Nanobody variants against a CYTH domain-containing protein

The surface we are looking at is a patch of strands, loops and helices, where hydrophobic side chains lie among charged ones. It belongs to a CYTH domain-containing protein from the Parcubacteria group, and a nanobody covers it with its three binding loops, CDR1, CDR2 and CDR3. Every structure and outcome here is a computed prediction, plausible but untested by experiment.

The target sequence is: MKQEVEVQVIIKNPAEVERKLRKVGKFVETRKQIDKYFVLPQRDFFKKEPPVEYLRIRFEKGKNHLNYSFLHFGKNGWLRVTDEYETIIDKPEIVEEIFKKIGMVPKVTVIKIRRYFNCGNFETTLDQVNKLGNFMEIEAKRSFGSTTKTRKACLDFLRNLDIEYEMRLQMGYPRMLYRKLKKI

The starting nanobody is: QVQLQESGGGLVQPGGSLRLSCAASGFTFSKYAMSWVRQAPEKGLEWVSTIMSILGDTYYKDSVKGRFTVSRDNAKNTLYLQMNSLKPEDAAQYYCARLRSFDPFTGPVGEDLRGQGTQVTVSS

The predicted pose of the binder on its target:
Amino acid sequence: MKQEVEVQVIIKNPAEVERKLRKVGKFVETRKQIDKYFVLPQRDFFKKEPPVEYLRIRFEKGKNHLNYSFLHFGKNGWLRVTDEYETIIDKPEIVEEIFKKIGMVPKVTVIKIRRYFNCGNFETTLDQVNKLGNFMEIEAKRSFGSTTKTRKACLDFLRNLDIEYEMRLQMGYPRMLYRKLKKI
Amino acid sequence: QVQLQESGGGLVQPGGSLRLSCAASGFTFSKYAMSWVRQAPEKGLEWVSTIMSILGDTYYKDSVKGRFTVSRDNAKNTLYLQMNSLKPEDAAQYYCARLRSFDPFTGPVGEDLRGQGTQVTVSS
């Protein structure tokens, strides 16, 4: 189990944001990720608002993963920390077939192009997410004393970039995409 | 030219209702978070409500929660504020604002466009 503290924002000008990120960090790589999200037939994670758990199979060349996450929200509804249970898998299509055979229910597929930047204490990604748009994630690579202080460090990094952004109370690509598709 | 034009203000009795509108032009309205802010005489500018660009999530100042509803119609480039159960302390000039950035814990983090406003008066 691994804990993450991160901040996610909507961005309007990814080219300008990348230019600013290159001044404070180093570009690492670009990856295409296809995340297929499943729920138990008797326990639909998406029925809670906001959802507090996710199960996904990530199709990513050379880095396929199975991931379960549990989200811890604060009293104000902000995401404090995520508990992640993640393992590399060789044949994600076989895992997907196993899920279908045992009655797991597919919910959404999130497709994105993710560009990674190493910004010292922070890993920053610029995401182009199909049907959702452009986002930035700032993940702390170490604790700054507490989850509260670590989140503040992410926010200070964001503010120092001096970019246009929208922060939402509950972020998460599967939640956003699921809600967008249900409005049809 | 980039413009925001508020309308729908007026005089109401306590407990009454008003619906404010804000017509946007000259920019891609659907790409921006939008806010309502207000200013009473001899007071600073006060944030009232925000609606986000994606999925339309809404946020409210505590004193107006349950009484006010912000909404948007992206096809009409229009922002709305439905105000119910109005109180004398709600009387103010109401402005719509386009946001450069928004944080739900601190409120607007920089507006870059604001309209001329519309007056809401609540007679006691």
């Amino acid at each position: 189990m691994k804990q993450e503290v991160e901040v996610q924002v909507i961005i309007k000008n990814p080219a300008e944001v990348e230019r600013k990120l290159r001044k404070v960090g180093k570009f690492v790589e670009t990856r295409k990720q296809i995340d297929k999200y499943f729920v138990l037939p008797q326990r639909d994670f998406f029925k809670k608002e906001p959802p507090v758990e996710y199960l996904r199979i990530r199709f990513e060349k050379g880095k396929n993963h199975l991931n379960y996450s549990f989200l811890h929200f604060g009293k104000n509804g902000w995401l404090r920390v995520t508990d992640e249970y993640e393992t590399i898998i060789d044949k994600p299509e076989i895992v997907e077939e196993i899920f279908k055979k045992i009655g797991m229910v597919p919910k959404v597929t999130v497709i994105k192009i993710r560009r990674y930047f190493n910004c010292g204490n922070f890993e920053t990604t610029l995401d182009q997410v199909n049907k959702l748009g452009n986002f930035m994630e700032i993940e702390a690579k170490r604790s700054f004393g507490s989850t509260t202080k670590t989140r503040k460090a992410c926010l200070d990094f964001l503010r120092n970039l001096d970019i246009e952004y929208e922060m939402r109370l509950q972020m998460g690509y599967p939640r956003m995409l699921y809600r967008k598709l249900k409005k049809i | 030219q980039v413009q925001l034009q508020e309308s729908g203000g007026g005089l109401v009795q306590p407990g009454g209702s008003l619906r404010l509108s804000c017509a946007a032009s000259g920019f891609t309205f659907s790409k921006y978070a939008m806010s309502w802010v207000r200013q009473a005489p001899e007071k600073g500018l006060e944030w009232v409500s925000t609606i986000m660009s994606i999925l339309g999530d809404t946020y409210y100042k505590d004193s107006v929660k349950g009484r006010f509803t912000v909404s948007r119609d992206n096809a009409k480039n229009t922002l709305y504020l439905q105000m119910n159960s109005l109180k004398p302390e709600d009387a103010a000039q109401y402005y719509c604002a386009r946001l450069r950035s928004f944080d739900p814990f601190t409120g607007p983090v920089g507006e870059d466009l604001r309209g001329q406003g519309t007056q809401v008066t609540v007679s006691s």

Numbering is sequential along each chain, with no antibody scheme. At the outset, CDR2 lies against the target's Glu166, Arg168 and the helix around Arg179, while CDR3 follows target residues Asp162 to Leu169. All mutations are in the nanobody, and each variant is built on and compared with the baseline, the best design so far.

We begin with Asp57Phe in CDR2 and Ser101Asp in CDR3, a pair predicted to be deleterious. In the baseline, Asp57 forms salt bridges with the target's Arg168 and Arg179, and Ser101 hydrogen-bonds to the target backbone at Ile163 and Tyr165. The variant cannot be placed reliably, so its contacts offer no explanation, and we keep the starting design.

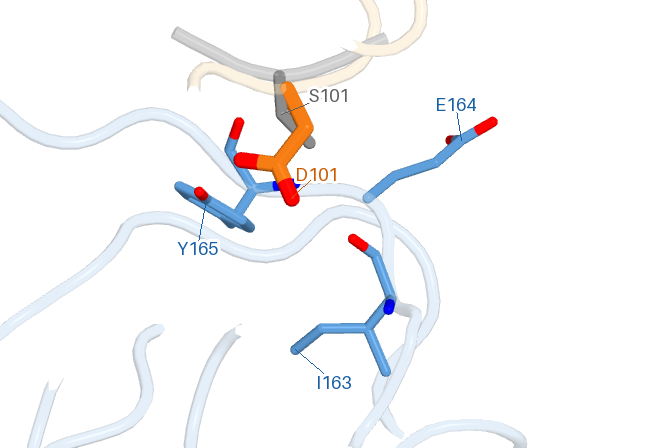
Ser101Asp, overlaid on the baseline pose, with the old side chain gray, the new one orange and target residues Ile163, Glu164 and Tyr165 blue. Here and below, any dashes link polar atoms that lie close in one sampled model; the discussion ignores those that don't recur across predictions.

At the same positions, Asp57Tyr with Ser101Thr ranks far higher and becomes the baseline. Tyr57 trades the salt bridges for packing against the target's Met171 and Arg179, and the nanobody's Met52 and Ile54 also reach Met171, while CDR2 loses its contacts with Arg168. Thr101 still rests on the target's Tyr165, without serine's hydrogen bonds. A hydrophobic cluster around Met171 may explain the gain, though this variant cannot separate the two mutations.

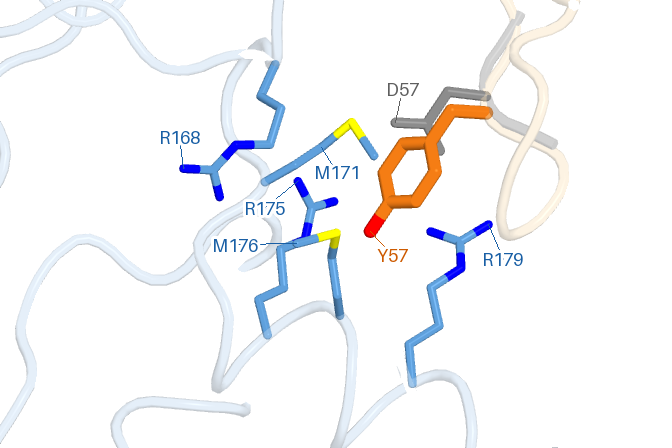
Asp57Tyr, with target residues Arg168, Met171, Arg175, Met176 and Arg179.

Phe105Thr, in CDR3, is predicted to be beneficial, and we carry it forward. Phenylalanine touches the target's Asn76, Trp78, Arg151 and Leu169, whereas threonine keeps only Asn76 and Trp78. Elsewhere, Met52 regains a contact with the target's Glu166. Perhaps a small polar side chain sits more comfortably against this target loop, although the contacts alone do not establish why.

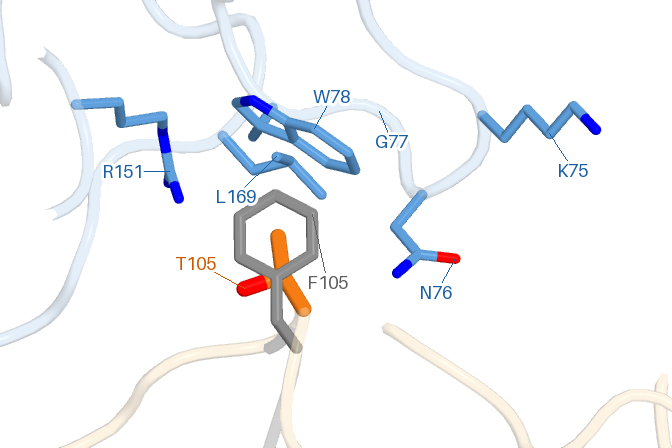
Phe105Thr, with target residues including Asn76, Trp78, Arg151 and Leu169.

With Ile54Val in CDR2 and Arg100Lys in CDR3, predicted binding is weaker. The shorter valine still touches the target's Ile10 but no longer reaches Phe135 or Met171. Lysine preserves the positive charge, yet loses arginine's salt bridge to the target's Asp162 and the hydrogen bond to that residue's backbone. Either loss could be responsible, and neither mutation is kept.

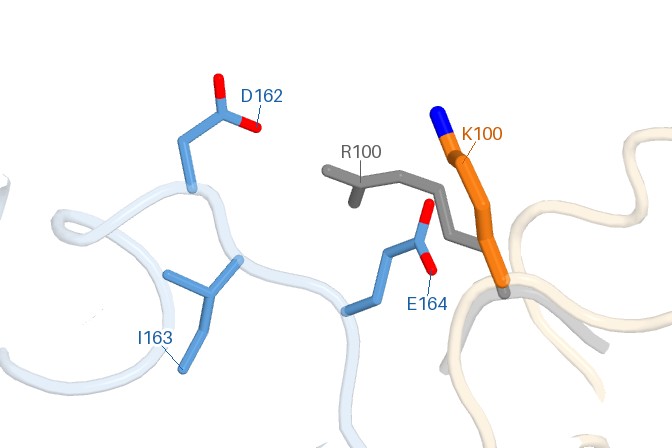
Arg100Lys, with target residues Asp162, Ile163 and Glu164.

Val109Ile, in CDR3, is predicted to be neutral. Neither side chain makes a lasting contact with the target, which probably explains why an extra carbon matters so little. The baseline stays as it is.

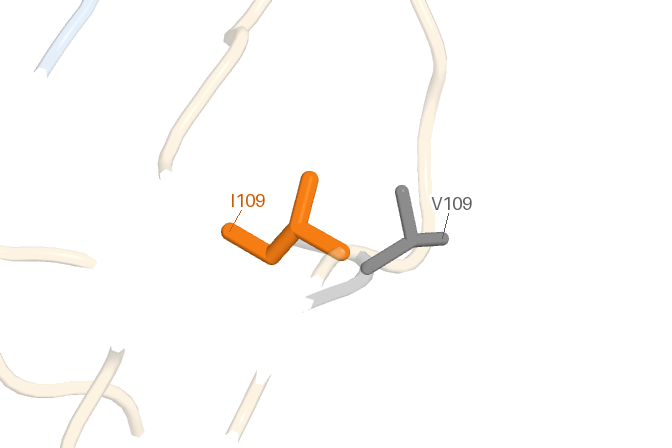
Val109Ile, with no target residue near enough to be drawn.

Next, Tyr57Asp with the CDR3 mutation Asp112Ala ranks lower and is set aside. Asp57 forms salt bridges with the target's Arg168 and Arg179, but nanobody positions 52, 54 and 57 all lose touch with Met171. Alanine removes a negative charge near the target's Glu164, which ought to ease repulsion, but any such relief is apparently outweighed.

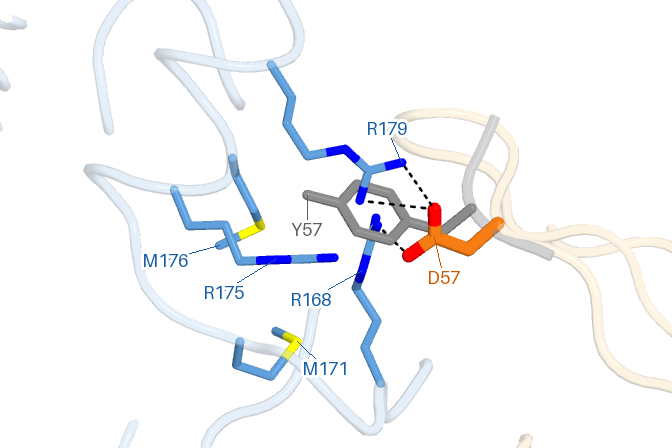
Tyr57Asp in the variant with Asp112Ala, near target residues including Arg168, Met171 and Arg179.

Tyr57Asp alone is predicted to be severely damaging. Aspartate pairs with the target's Arg179, and again the cluster around Met171 comes apart. Here position 57 is isolated, and we can infer that aromatic packing is worth more than the salt bridge, perhaps because charged groups must shed water to pair up. The milder decline in the previous variant hints that Asp112Ala offers some compensation.

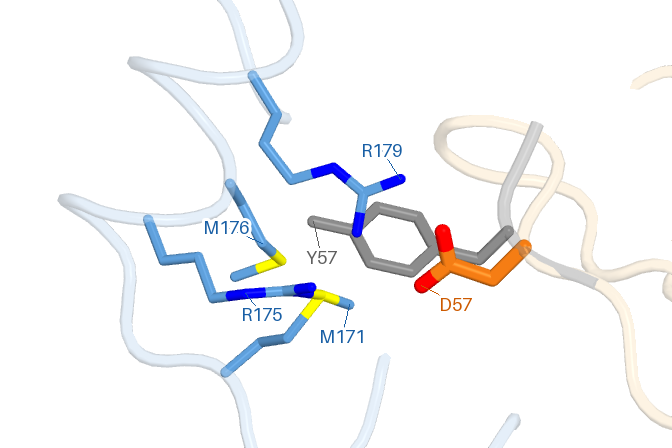
Tyr57Asp alone, with target residues Met171, Arg175, Met176 and Arg179.

Combine Tyr57Asp with Thr105Ala, and the modelled interface deteriorates sharply. Asp57 now pairs with the target's Arg168, Arg175 and Arg179, but the Met171 packing is gone. Alanine keeps threonine's contact with the target's Trp78 and loses Asn76. Since Tyr57Asp is so costly by itself, we learn little about alanine.

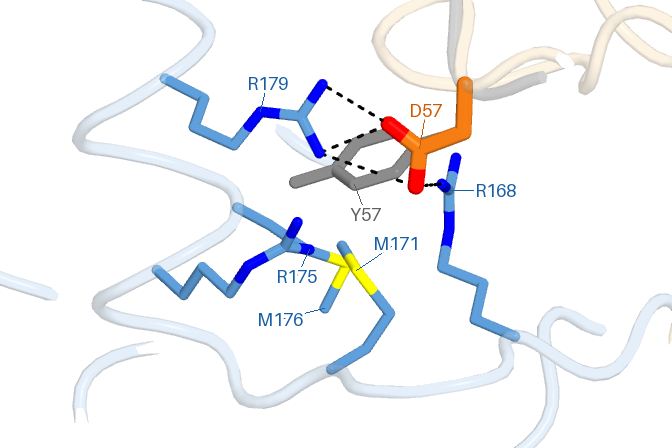
Tyr57Asp in the variant with Thr105Ala, near target residues including Arg168, Met171, Arg175 and Arg179.

Tyr32Asp in CDR1, together with Tyr57Asp, ranks far lower. Where Tyr32 lies against the target's Lys12, aspartate makes a salt bridge, and Asp57 again engages the target's arginines. The Met171 contacts disappear, as does the hydrogen bond from Arg100 to the target's Asp162 backbone. Matching charges seems a poor substitute for that packing, and both tyrosines stay.

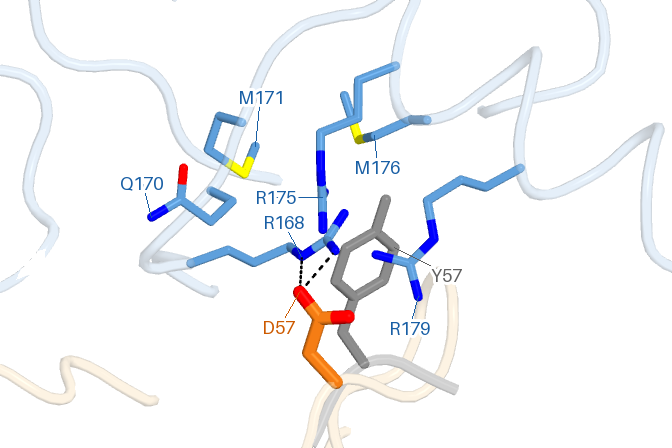
Tyr57Asp in the variant with Tyr32Asp, near target residues including Arg168, Met171, Arg175 and Arg179.

For Leu55Arg and Tyr59Arg, both in CDR2, predicted binding is much weaker. In the baseline, Leu55 leans on the target's Met176 and Lys180, and Tyr59 covers its Leu169. No trustworthy arrangement emerges for the variant, so we can only suspect that replacing these greasy contacts with positive charges suits a region rich in arginine and lysine poorly.

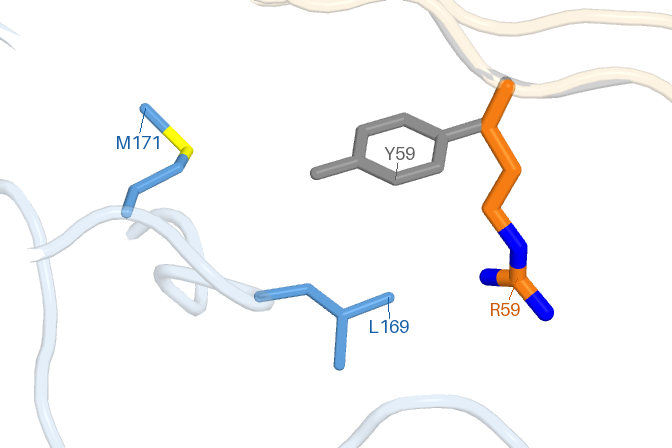
Tyr59Arg, overlaid on the baseline pose, with target residues Leu169 and Met171.

Tyr32Ala is predicted to be tolerated, ranking about level with the baseline. Alanine only grazes the target's Lys12, where the ring previously rested, so that contact appears to contribute little. With nothing gained, we retain Tyr32.

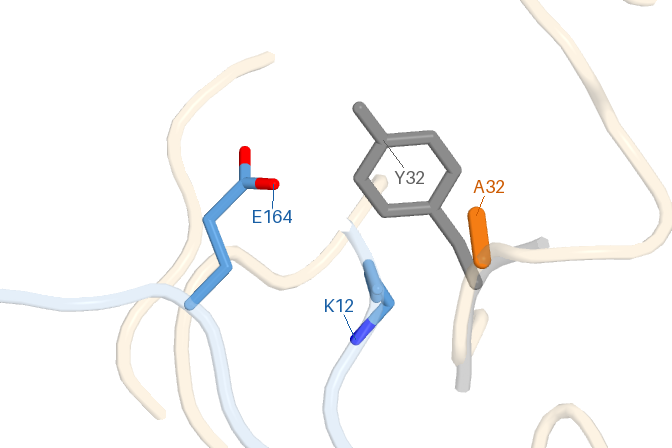
Tyr32Ala, with target residues Lys12 and Glu164.

With Pro108Glu and Val109Ile in CDR3, the modelled interface improves, and both enter the baseline. Proline has no stable target contact, whereas glutamate forms a salt bridge with the target's Arg159. Meanwhile, Phe102 and Thr105 stop packing against the target's Glu166 and Asn76, respectively. Ile109 still finds no partner and was neutral alone, so the glutamate is the likely source of the gain.

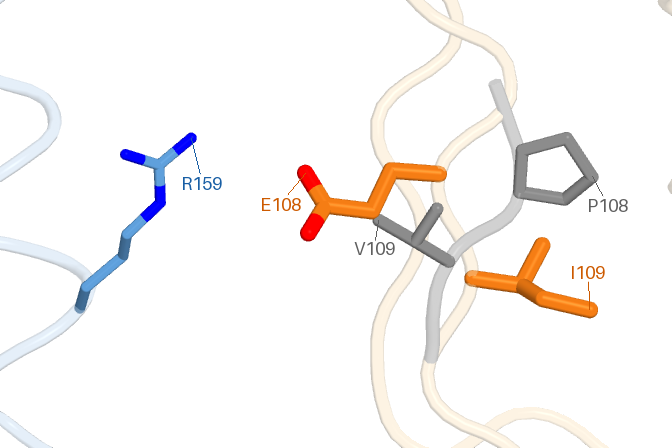
Pro108Glu and Val109Ile, with target residue Arg159.

Back in CDR2, Ser53Arg with Gly56Ile is predicted to be strongly deleterious. Ser53 makes both side-chain and backbone hydrogen bonds with the target's Glu166. Arginine replaces them with a salt bridge and also reaches the target's Ile11 and Lys12. Gly56 just brushes the target's Arg179, while isoleucine makes no persistent contact, and neighbouring Tyr57 loses its hold on that arginine. The added bulk may distort the loop, but we cannot single out either mutation.

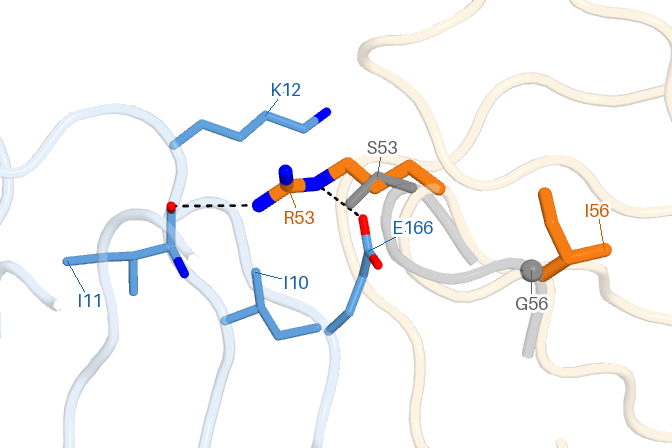
Ser53Arg and Gly56Ile, with target residues Ile10, Ile11, Lys12 and Glu166.

The variant carrying Met52Asp and Tyr57Trp ranks far lower. Methionine lies against the target's Glu166 and Met171, whereas aspartate gives up that packing and puts a negative charge beside Glu166. Tryptophan keeps tyrosine's partners and adds the target's Arg175, although Ile54 shifts from Met171 to Met176. Repulsion and lost packing at position 52 are plausible causes, but the larger ring may share the blame.

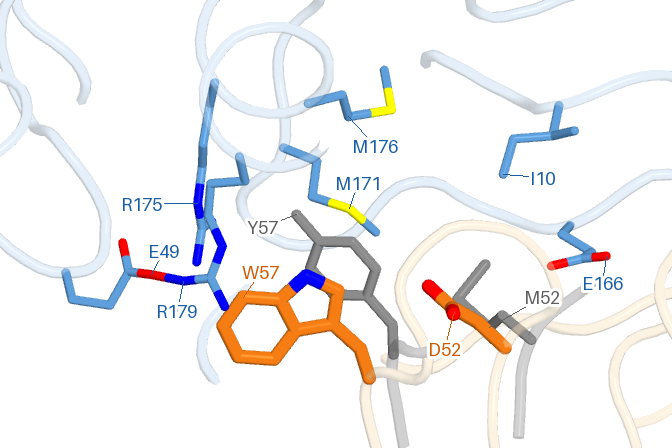
Met52Asp and Tyr57Trp, with target residues including Glu166, Met171, Arg175 and Arg179.

Arg100Tyr makes predicted binding much weaker. Despite sitting near the target's positive Lys20, arginine holds Asp162 through a salt bridge and a hydrogen bond, lies along Glu164, and pairs backbone to backbone with Tyr165. The variant's placement is too uncertain to interpret. Since lysine also loses the Asp162 contacts, arginine's long reach and branched, charged tip probably matter here.

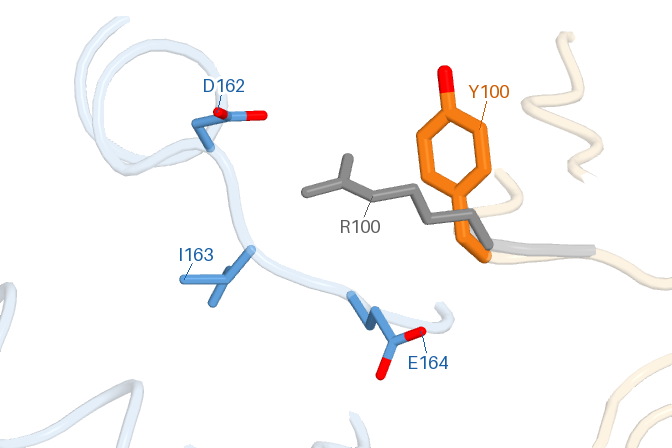
Arg100Tyr, overlaid on the baseline pose, with target residues Asp162, Ile163 and Glu164.

The best design overall therefore carries Asp57Tyr, Ser101Thr, Phe105Thr, Pro108Glu and Val109Ile. It ranks far higher than the start, and its interface is modelled with confidence.

Its sequence is: QVQLQESGGGLVQPGGSLRLSCAASGFTFSKYAMSWVRQAPEKGLEWVSTIMSILGYTYYKDSVKGRFTVSRDNAKNTLYLQMNSLKPEDAAQYYCARLRTFDPTTGEIGEDLRGQGTQVTVSS

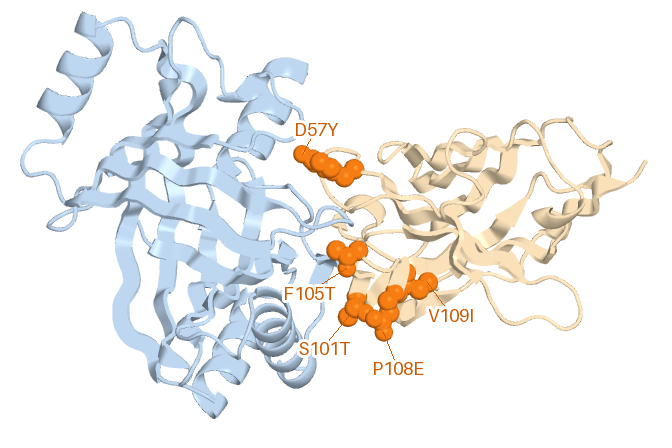
The whole final complex, with the target pale blue, the nanobody pale orange and side chains that differ from the start as orange spheres.

So what does this target want from a binder? In CDR2, the predictions favor tyrosine at position 57, joining hydrophobic Met52 and Ile54 around the target's Met171. On the less direct evidence of paired mutations, they also favor a small hydrogen-bonding serine at 53 facing the target's Glu166, glycine at 56, and uncharged packing residues at 55 and 59.

In CDR3, they favor arginine at 100 for the target's Asp162, threonine over phenylalanine at 105 beside its Trp78, and glutamate at 108 for its Arg159, with the loop's backbone paired to the target strand at Tyr165 and Met167. Nanobody positions 32 and 109 look more forgiving. The changes to avoid, by these predictions, are replacing Arg100, trading the Met171 packing for salt bridges and, more tentatively, crowding CDR2 with arginines or placing an acid beside the target's Glu166.